Engineer: The target is tRNA 2-thiouridine synthesizing protein A, from Rhodospirillaceae.
Target sequence: MTATDPPNADRTADRVLDARDLRCPLPVLRARKVLVGMEAGAVLEVCANDPASVEDFRRFCEQGAADLVAQHAEGDGLYRHWLRRRPA
Starting nanobody: QVQLQESGGGLVQAGGSLRLSCAASAAGFTLLYLGWYRQAPGKERAAAAAAYFGGGAYAADSVKGRFTISRDNAKNTVYLQMNSLKPEDTAVYYCAAVVDTDDPELYWGQGTQVTVSS

Here is the predicted structure of the unmutated complex.
Amino acid sequence: MTATDPPNADRTADRVLDARDLRCPLPVLRARKVLVGMEAGAVLEVCANDPASVEDFRRFCEQGAADLVAQHAEGDGLYRHWLRRRPA
Amino acid sequence: QVQLQESGGGLVQAGGSLRLSCAASAAGFTLLYLGWYRQAPGKERAAAAAAYFGGGAYAADSVKGRFTISRDNAKNTVYLQMNSLKPEDTAVYYCAAVVDTDDPELYWGQGTQVTVSS
């Protein structure tokens, strides 16, 4: 199973953020605020329809803000991102 | 109150360079993001390059390798170095900011014109 793998655990989220209709950089910045309030190891799912969100969330996680668990482009302009809150 | 001051726009020949700067004044707020957007005639405003104050930077595919963003976190300032300019880079360039609030929003500068002649 790879980054395109839809593992059931990776699709299970402790919280969902609806960031549809938000333009870059707002989906990432809203997700950052939600993650701060979550338990370490918990998973946030973000729903976005800005295609820039794919690269934005990848870069966000590369900075160490969260672990990027998965990303899916659903095919009708919907993008879903799963982020894991890091312990520290 | 968030205030943004752009500078550095102007007229330049194709192949030339310009450096834009944007200084943000955000008394009472923590900056999260400071970036550059551009709007060419007849087009919608689109992101060109940006810096996150927690780290990291972004550049649109159309300008990668030609535009370089840098930041001075102590001065709440970002710089956009634009090299190898093309006539299609002609646009009004807007600085934009997001501050750390309960409901983050984009704040916009007044814009600076960049014109690239052939």
Structures and rankings alike are computed, not measured: each verdict on binding rests on how a structure prediction model scored the modelled interface.

Engineer: The first trial is Glu105Ser, in the third binding loop (CDR3), counting residues sequentially along the chain. What does the glutamate do beforehand?

Analyst: Nothing that can be pinned down, because the model does not settle on a placement for the starting nanobody. The replacement ranks about level with the start, which remains the incumbent. Ser105 has no trustworthy placement either, so contacts cannot explain the result. The swap removes a negative charge and shortens the side chain.

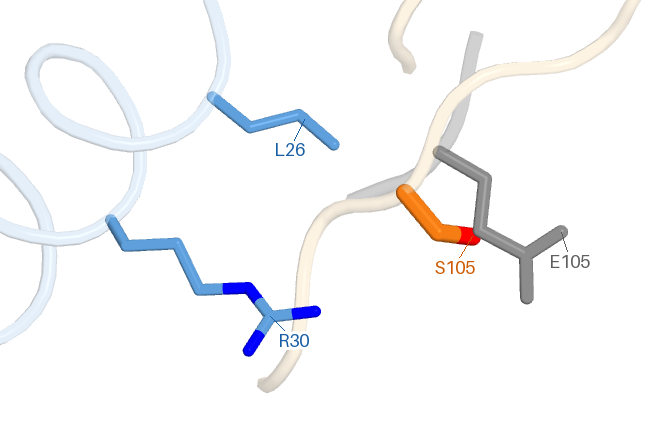
Close-up of Glu105Ser near target Leu26 and Arg30, with the old side chain gray, the new one orange and the target's residues blue. Throughout, dashed lines are the polar contacts of just the one model drawn; the text goes by what most predictions agree on, which may be fewer bonds.

Engineer: Next is Tyr58Lys/Asp102Tyr. Position 58 is in the second loop (CDR2) and 102 is in CDR3. One aromatic ring goes and another arrives.

Analyst: Neither original residue has a dependable contact. Computed binding holds steady, and the incumbent stays. Both new side chains are also without a reliable position, so the trial says little about a lysine at 58 or a tyrosine at 102.

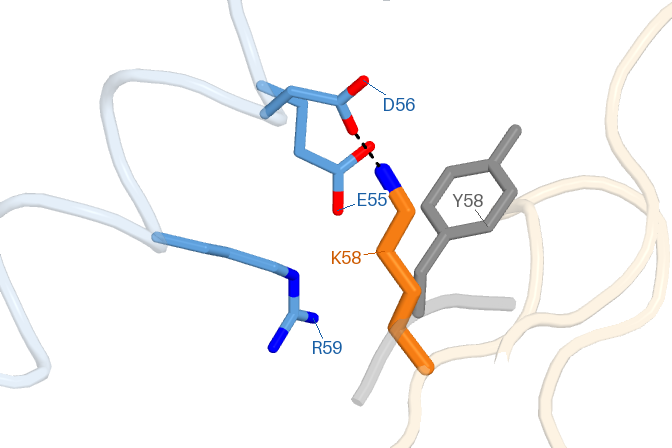
Close-up of Tyr58Lys near target Glu55, Asp56 and Arg59.

Engineer: Then Leu106Phe, late in CDR3, trading a branched greasy side chain for a flat aromatic one.

Analyst: Leu106 starts with no settled partner. The variant ranks much the same, so the phenylalanine is not carried forward. Phe106 is nevertheless modelled against target Arg23, Pro25 and Leu26. A greasy ring plausibly suits the proline and leucine, but that contact alone does not lift the design.

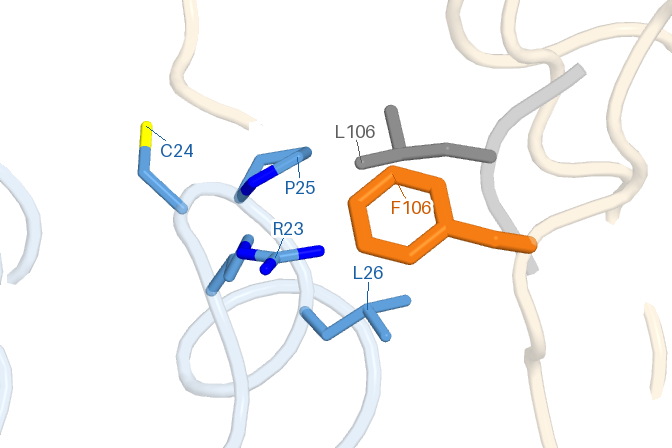
Close-up of Leu106Phe near target Arg23, Cys24, Pro25 and Leu26.

Engineer: How about Thr101Asn, in the middle of CDR3? Both side chains are polar.

Analyst: Thr101 has no dependable contact to lose. The trial ends in a tie and the incumbent is unchanged. Asn101 is no better placed, and the contacts offer no explanation.

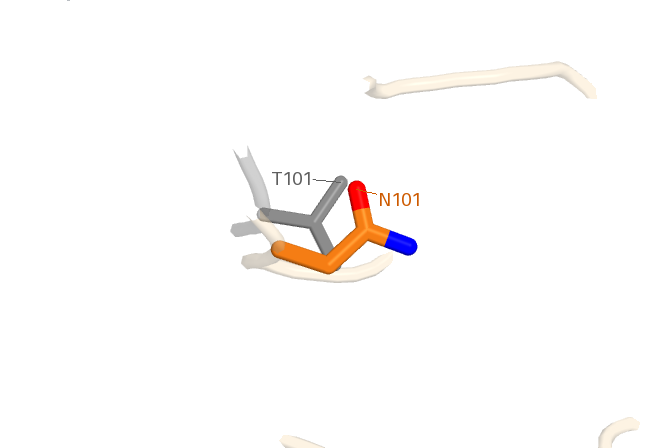
Close-up of Thr101Asn, with no target residue close enough to be drawn.

Engineer: Now Pro104Val, also in CDR3. It swaps a rigid residue for a flexible-backbone one, still nonpolar.

Analyst: Pro104 has no reliable partner at this stage. The ranking barely moves, and the proline stays. Val104 is modelled against target Leu29, Arg30 and Lys33, and its backbone hydrogen-bonds to Arg30. Valine can share greasy surface with the leucine but offers nothing to the two positive charges, which may limit its value.

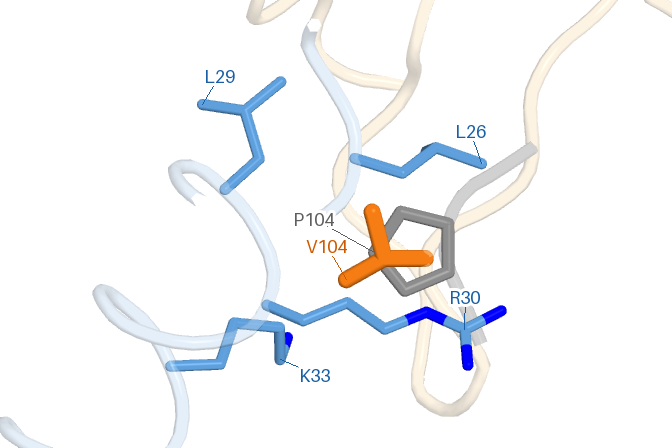
Close-up of Pro104Val near target Leu26, Leu29, Arg30 and Lys33.

Engineer: Ala57Ile/Pro104Asp tests a larger greasy residue in CDR2 together with a negative charge in CDR3.

Analyst: Neither old residue has an established contact. The pair ranks on a par with the incumbent, which is kept. In the new model, the backbone of Ile57 hydrogen-bonds to target Gln63, and Asp104 forms salt bridges with Arg30 and Lys33. Opposite charges make that second match sensible, yet the contacts do not explain why it brings no gain.

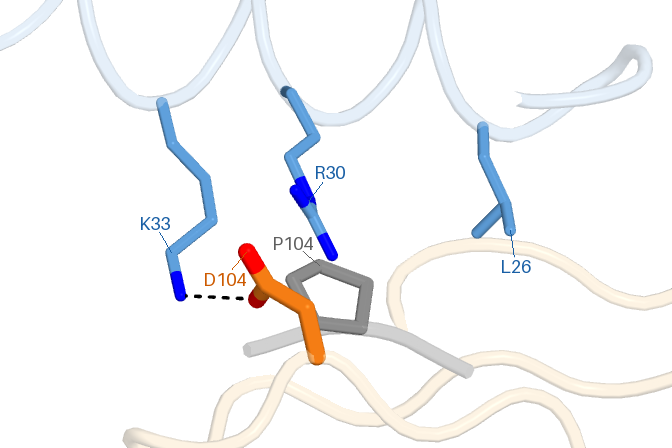
Close-up of Pro104Asp near target Leu26, Arg30 and Lys33.

Engineer: Asp100Asn is next, in CDR3. The size is nearly the same, but the negative charge goes.

Analyst: Asp100 has no trustworthy contact in the starting model. Computed binding is essentially unchanged, so the aspartate stays. Asn100 is equally unplaced, and nothing at the interface accounts for the result.

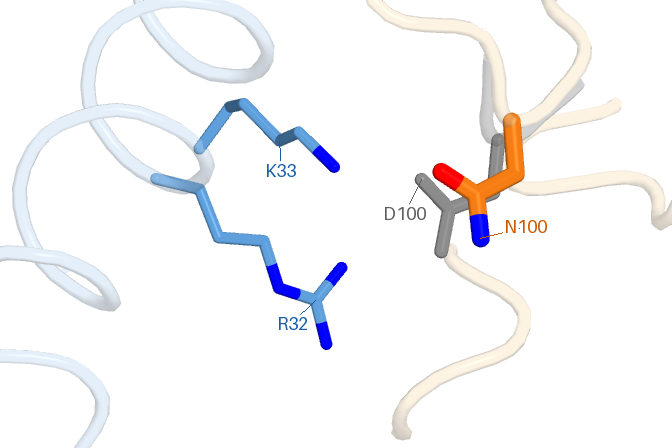
Close-up of Asp100Asn near target Arg32 and Lys33.

Engineer: Gly56Arg/Tyr58Trp puts two large side chains into CDR2.

Analyst: Gly56 and Tyr58 both begin without settled contacts. The double replacement neither climbs nor falls, and the incumbent carries on. Arg56 only grazes target Gln63, while Trp58 lies against Arg59. A broad aromatic ring can cover an arginine side chain, but here that brings no visible benefit.

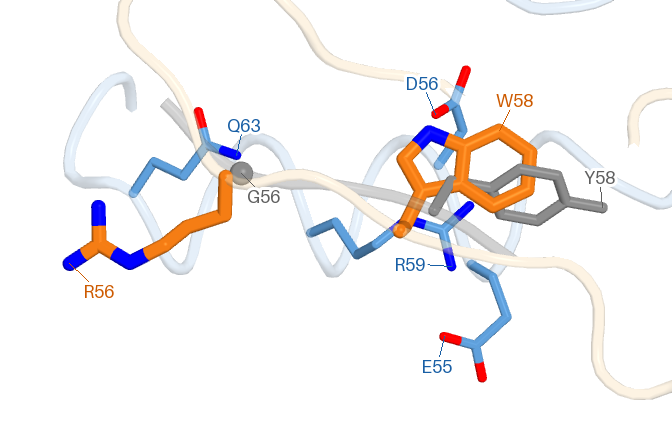
Close-up of Gly56Arg/Tyr58Trp near target Glu55, Asp56, Arg59 and Gln63.

Engineer: Ala57Ile returns, this time in Ala57Ile/Pro104Thr. Threonine is small and polar, without aspartate's charge.

Analyst: As before, the old residues have no firm partners. This version is another match for the incumbent and is not adopted. Neither Ile57 nor Thr104 has a dependable placement, so the trial cannot separate their effects.

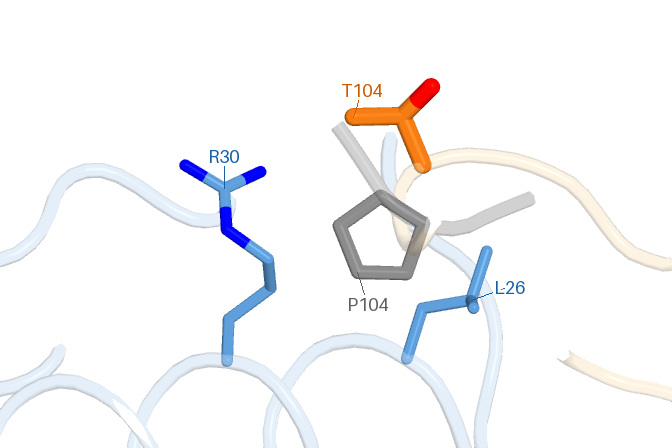
Close-up of Pro104Thr near target Leu26 and Arg30, with the old binder laid onto the new pose.

Engineer: Gly54Pro/Leu106Ile combines a stiffer residue in CDR2 with a differently branched greasy one in CDR3.

Analyst: Gly54 and Leu106 have no reliable contacts beforehand. The pair ranks better and becomes the incumbent, so Pro54 and Ile106 are both carried forward. Ile106 now packs against target Pro25 and Leu26, a greasy match that may contribute. Pro54 has no steady contact with the target. Because the two arrive together, neither can be given the credit.

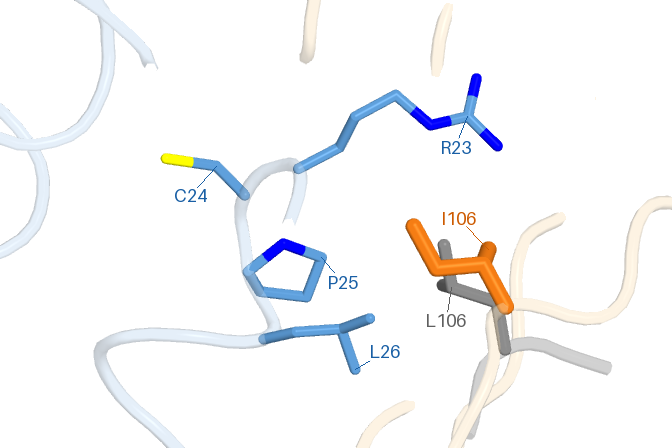
Close-up of Leu106Ile near target Arg23, Cys24, Pro25 and Leu26.

Engineer: On that background comes Tyr33Leu, in the first loop (CDR1). It stays greasy but loses the aromatic ring.

Analyst: In the incumbent, Tyr33 packs against target Pro25 and Leu29. The leucine version ranks worse, and the tyrosine is kept. Leu33 has no dependable placement. Leucine is also nonpolar, so greasiness alone seems insufficient; the likelier loss is the tyrosine's larger aromatic surface.

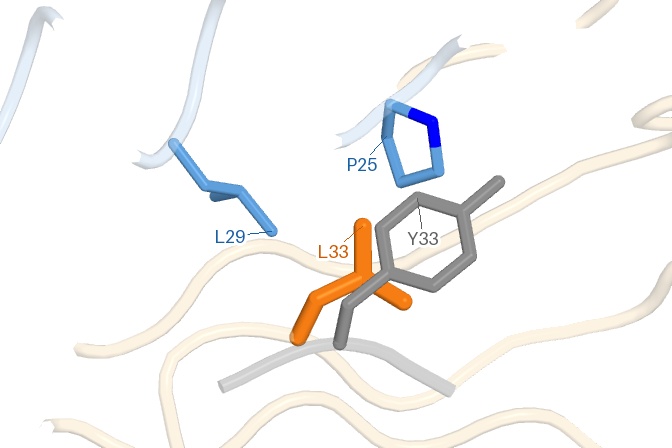
Close-up of Tyr33Leu near target Pro25 and Leu29.

Engineer: Pro104Ser/Glu105Ser places two small polar residues side by side in CDR3.

Analyst: Pro104 lies against target Arg30, while Glu105 has no steady contact. Computed binding goes up, and both serines join the incumbent. Ser104 now hydrogen-bonds to Arg30 through its side chain, and Ser105 still has no lasting partner. A small polar group suits a charged arginine, which may help. The pair is not separated on this background, though, so the serine at 104 cannot claim the whole gain.

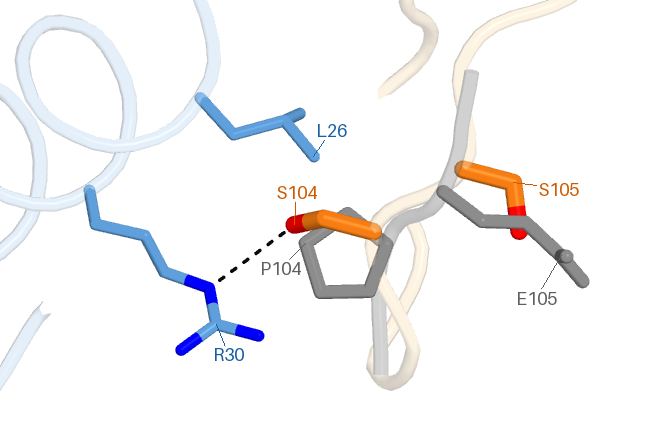
Close-up of Pro104Ser/Glu105Ser near target Leu26 and Arg30.

Engineer: What happens with Tyr33Asp/Phe53Leu? It puts a charge in CDR1 and a smaller greasy residue in CDR2.

Analyst: Tyr33 packs on target Pro25 and Leu29, and the backbone of Phe53 hydrogen-bonds to Arg32. The double variant ranks far lower, so neither change is kept. Both new residues lack a trustworthy position. A charged aspartate is a poor substitute for an aromatic ring beside proline and leucine, which probably hurts, but the share due to Phe53Leu is unknown.

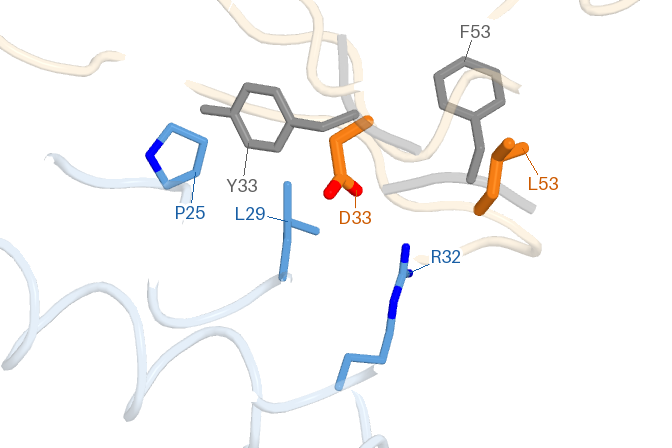
Close-up of Tyr33Asp/Phe53Leu near target Pro25, Leu29 and Arg32, with the variant laid onto the earlier design's pose.

Engineer: Tyr52Phe/Ile106Phe looks gentler. Position 52, in CDR2, loses only a hydroxyl, while 106 gains a ring.

Analyst: Tyr52 packs on target Val28 and Leu29, and Ile106 on Pro25 and Leu26. Computed binding drops sharply, and both original residues stay. Neither phenylalanine is reliably placed. The bulkier ring at 106 may fit less well than isoleucine, or the lost hydroxyl at 52 may matter; this trial cannot say which.

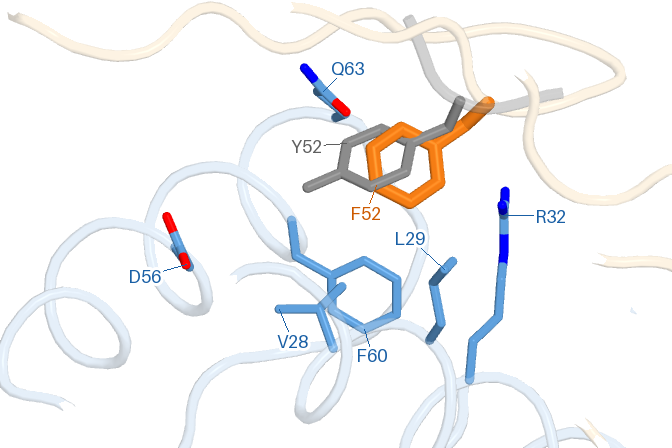
Close-up of Tyr52Phe near target Val28, Leu29, Arg32, Asp56, Phe60 and Gln63.

Engineer: Tyr58Gln/Ala59Gly removes a ring and a methyl group from the end of CDR2.

Analyst: Tyr58 lies against target Glu55 and Arg59, and Ala59 touches Arg59 only lightly. The variant ranks lower, so the incumbent stands. Gln58 moves its contact to Gln63, and Gly59 keeps the same light touch. Tyr52 gains contact with Phe60 and Gln63, but Ala57 loses its backbone hydrogen bond to Gln63 and the binder's Asp61 loses a salt bridge with Arg59. Lys64 also no longer sits close to the like-charged Arg59. Losing the aromatic surface at 58 is a plausible cause, though the paired glycine leaves doubt.

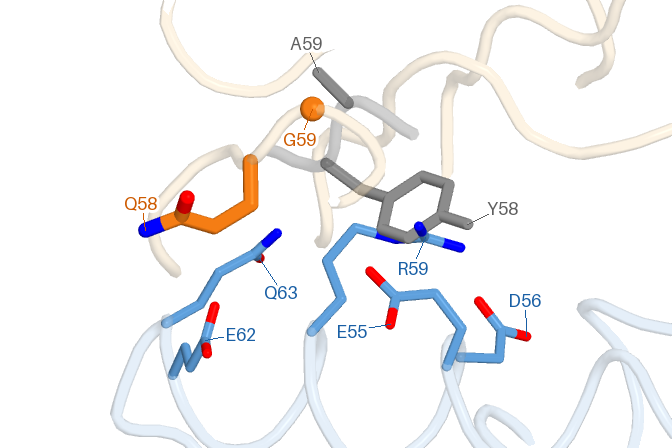
Close-up of Tyr58Gln/Ala59Gly near target Glu55, Asp56, Arg59, Glu62 and Gln63.

Engineer: Val98Ala is a simple trim at the start of CDR3.

Analyst: Val98 packs against target Leu26 and Leu29. The shortened version ranks worse, and the valine remains. Ala98 makes only slight contact with Leu29 and loses Leu26. With a single replacement, the inference is cleaner: alanine is probably too small to fill the greasy contact.

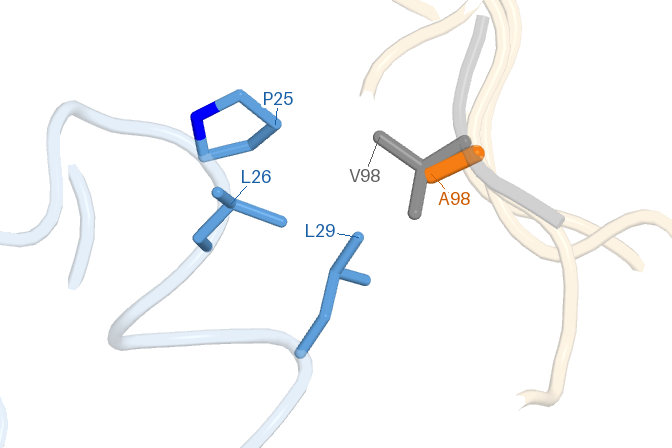
Close-up of Val98Ala near target Pro25, Leu26 and Leu29.

Engineer: The same position changes again in Val98Gln/Ser104Trp, now with a polar side chain, plus a very large one at 104.

Analyst: Val98 still covers Leu26 and Leu29, and Ser104 hydrogen-bonds to Arg30. The pair ranks far worse and is dropped. Neither new residue has a dependable placement. Polar glutamine is a poor match for two leucines, and tryptophan is much bulkier than serine; either could be responsible.

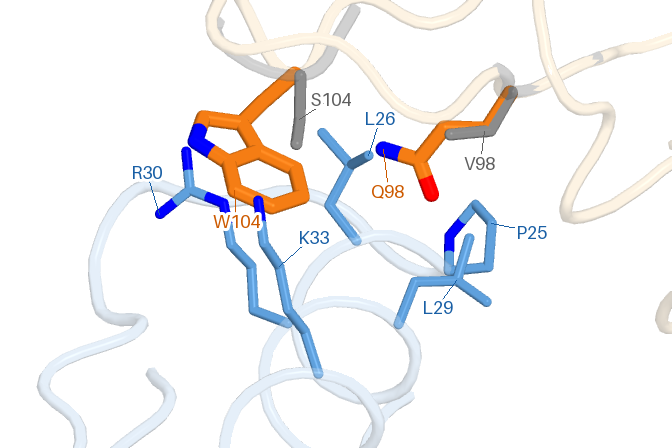
Close-up of Val98Gln/Ser104Trp near target Pro25, Leu26, Leu29, Arg30 and Lys33, with the variant laid onto the earlier design's pose.

Engineer: Gly56Pro stands alone in CDR2. Glycine has no side chain; proline brings a compact, nonpolar one.

Analyst: Gly56 only skims target Gln63. Computed binding rises by a large margin, and Pro56 enters the incumbent. It packs on Phe60 and Gln63. Elsewhere, Tyr52 also reaches Phe60, Asp61 packs on Glu55, and the backbone of Pro54 hydrogen-bonds to Arg32 while that of Phe53 gives up its own bond there. The added nonpolar surface against Phe60 is the likely benefit.

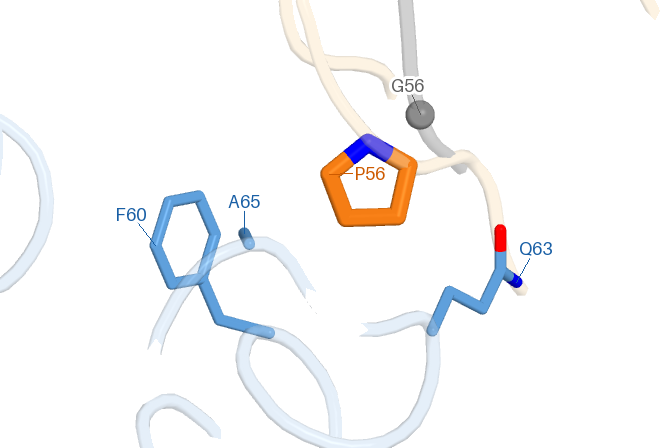
Close-up of Gly56Pro near target Phe60, Gln63 and Ala65.

Engineer: And Val99Thr, beside the valine at 98? The shape is similar, but one end becomes polar.

Analyst: Val99 has no steady contact with the target. The replacement makes no real difference to the ranking, and the valine is retained. Thr99 has no lasting contact either, which fits a position that seems to matter little to the interface.

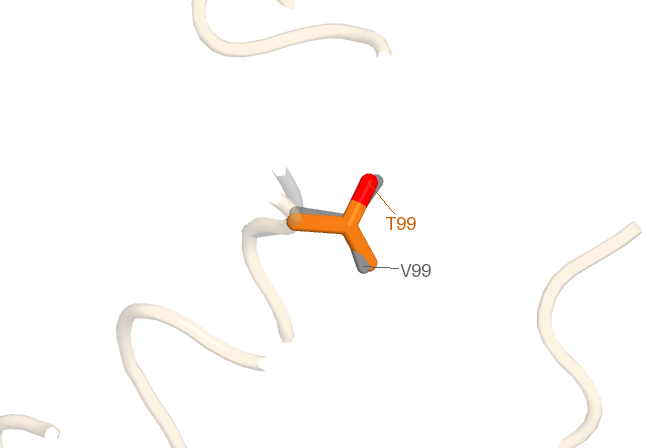
Close-up of Val99Thr, with no target residue close enough to be drawn.

Engineer: Which design stands at the end, and how far has it come?

Analyst: It is the incumbent from Gly56Pro, carrying Gly54Pro, Gly56Pro, Pro104Ser, Glu105Ser and Leu106Ile. It ranks far better than the start, and its modelled interface is now confident. Whether it binds in reality is unknown.
Final nanobody: QVQLQESGGGLVQAGGSLRLSCAASAAGFTLLYLGWYRQAPGKERAAAAAAYFPGPAYAADSVKGRFTISRDNAKNTVYLQMNSLKPEDTAVYYCAAVVDTDDSSIYWGQGTQVTVSS

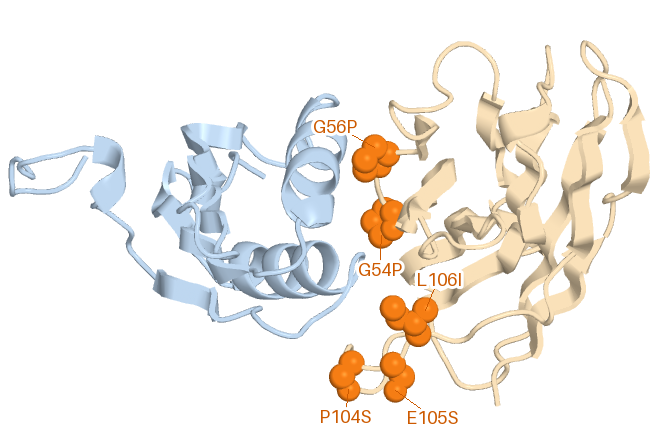
The whole final complex, with the target pale blue, the binder pale orange, and the side chains that differ from the start shown as orange spheres.

Engineer: What does this target want from a binder?

Analyst: The predictions favor greasy and aromatic side chains over the target's nonpolar patch. Tyr33 covers Pro25 and Leu29, and both replacements there rank lower, one of them in a pair. Val98 covers Leu26 and Leu29: alanine appears too small, and glutamine does badly in a pair. Ile106 meets Pro25 and Leu26. It arrives in an improving pair, whereas phenylalanine there brings no gain alone and accompanies a large loss in another pair.

In CDR2, Tyr52 covers Val28, Leu29 and Phe60, and is best left alone, although its only test is paired. Pro56 has the clearest support, as a single replacement with a large predicted gain against Phe60 and Gln63. An aromatic residue at 58 suits Arg59; glutamine is less favored, again with a partner change clouding the result.

Around that patch, the target is rich in positive charge. A small polar residue at 104 looks suitable beside Arg30, though serine's gain is shared with Glu105Ser, and tryptophan appears in a pair that falls badly. The binder's Asp103 pairs with Lys33, and Asp61 with Arg58 and Arg59, so keeping those negative charges is sensible, though neither is tested. Asp61 also sits near the like-charged Glu55, and Lys64 near Arg59, so extra charge needs care.

The predictions therefore advise against shrinking or polarizing the residues that cover Pro25, Leu26 and Leu29. The early ties deserve less weight: they come from a start with no settled placement, so they do not show that those positions are unimportant.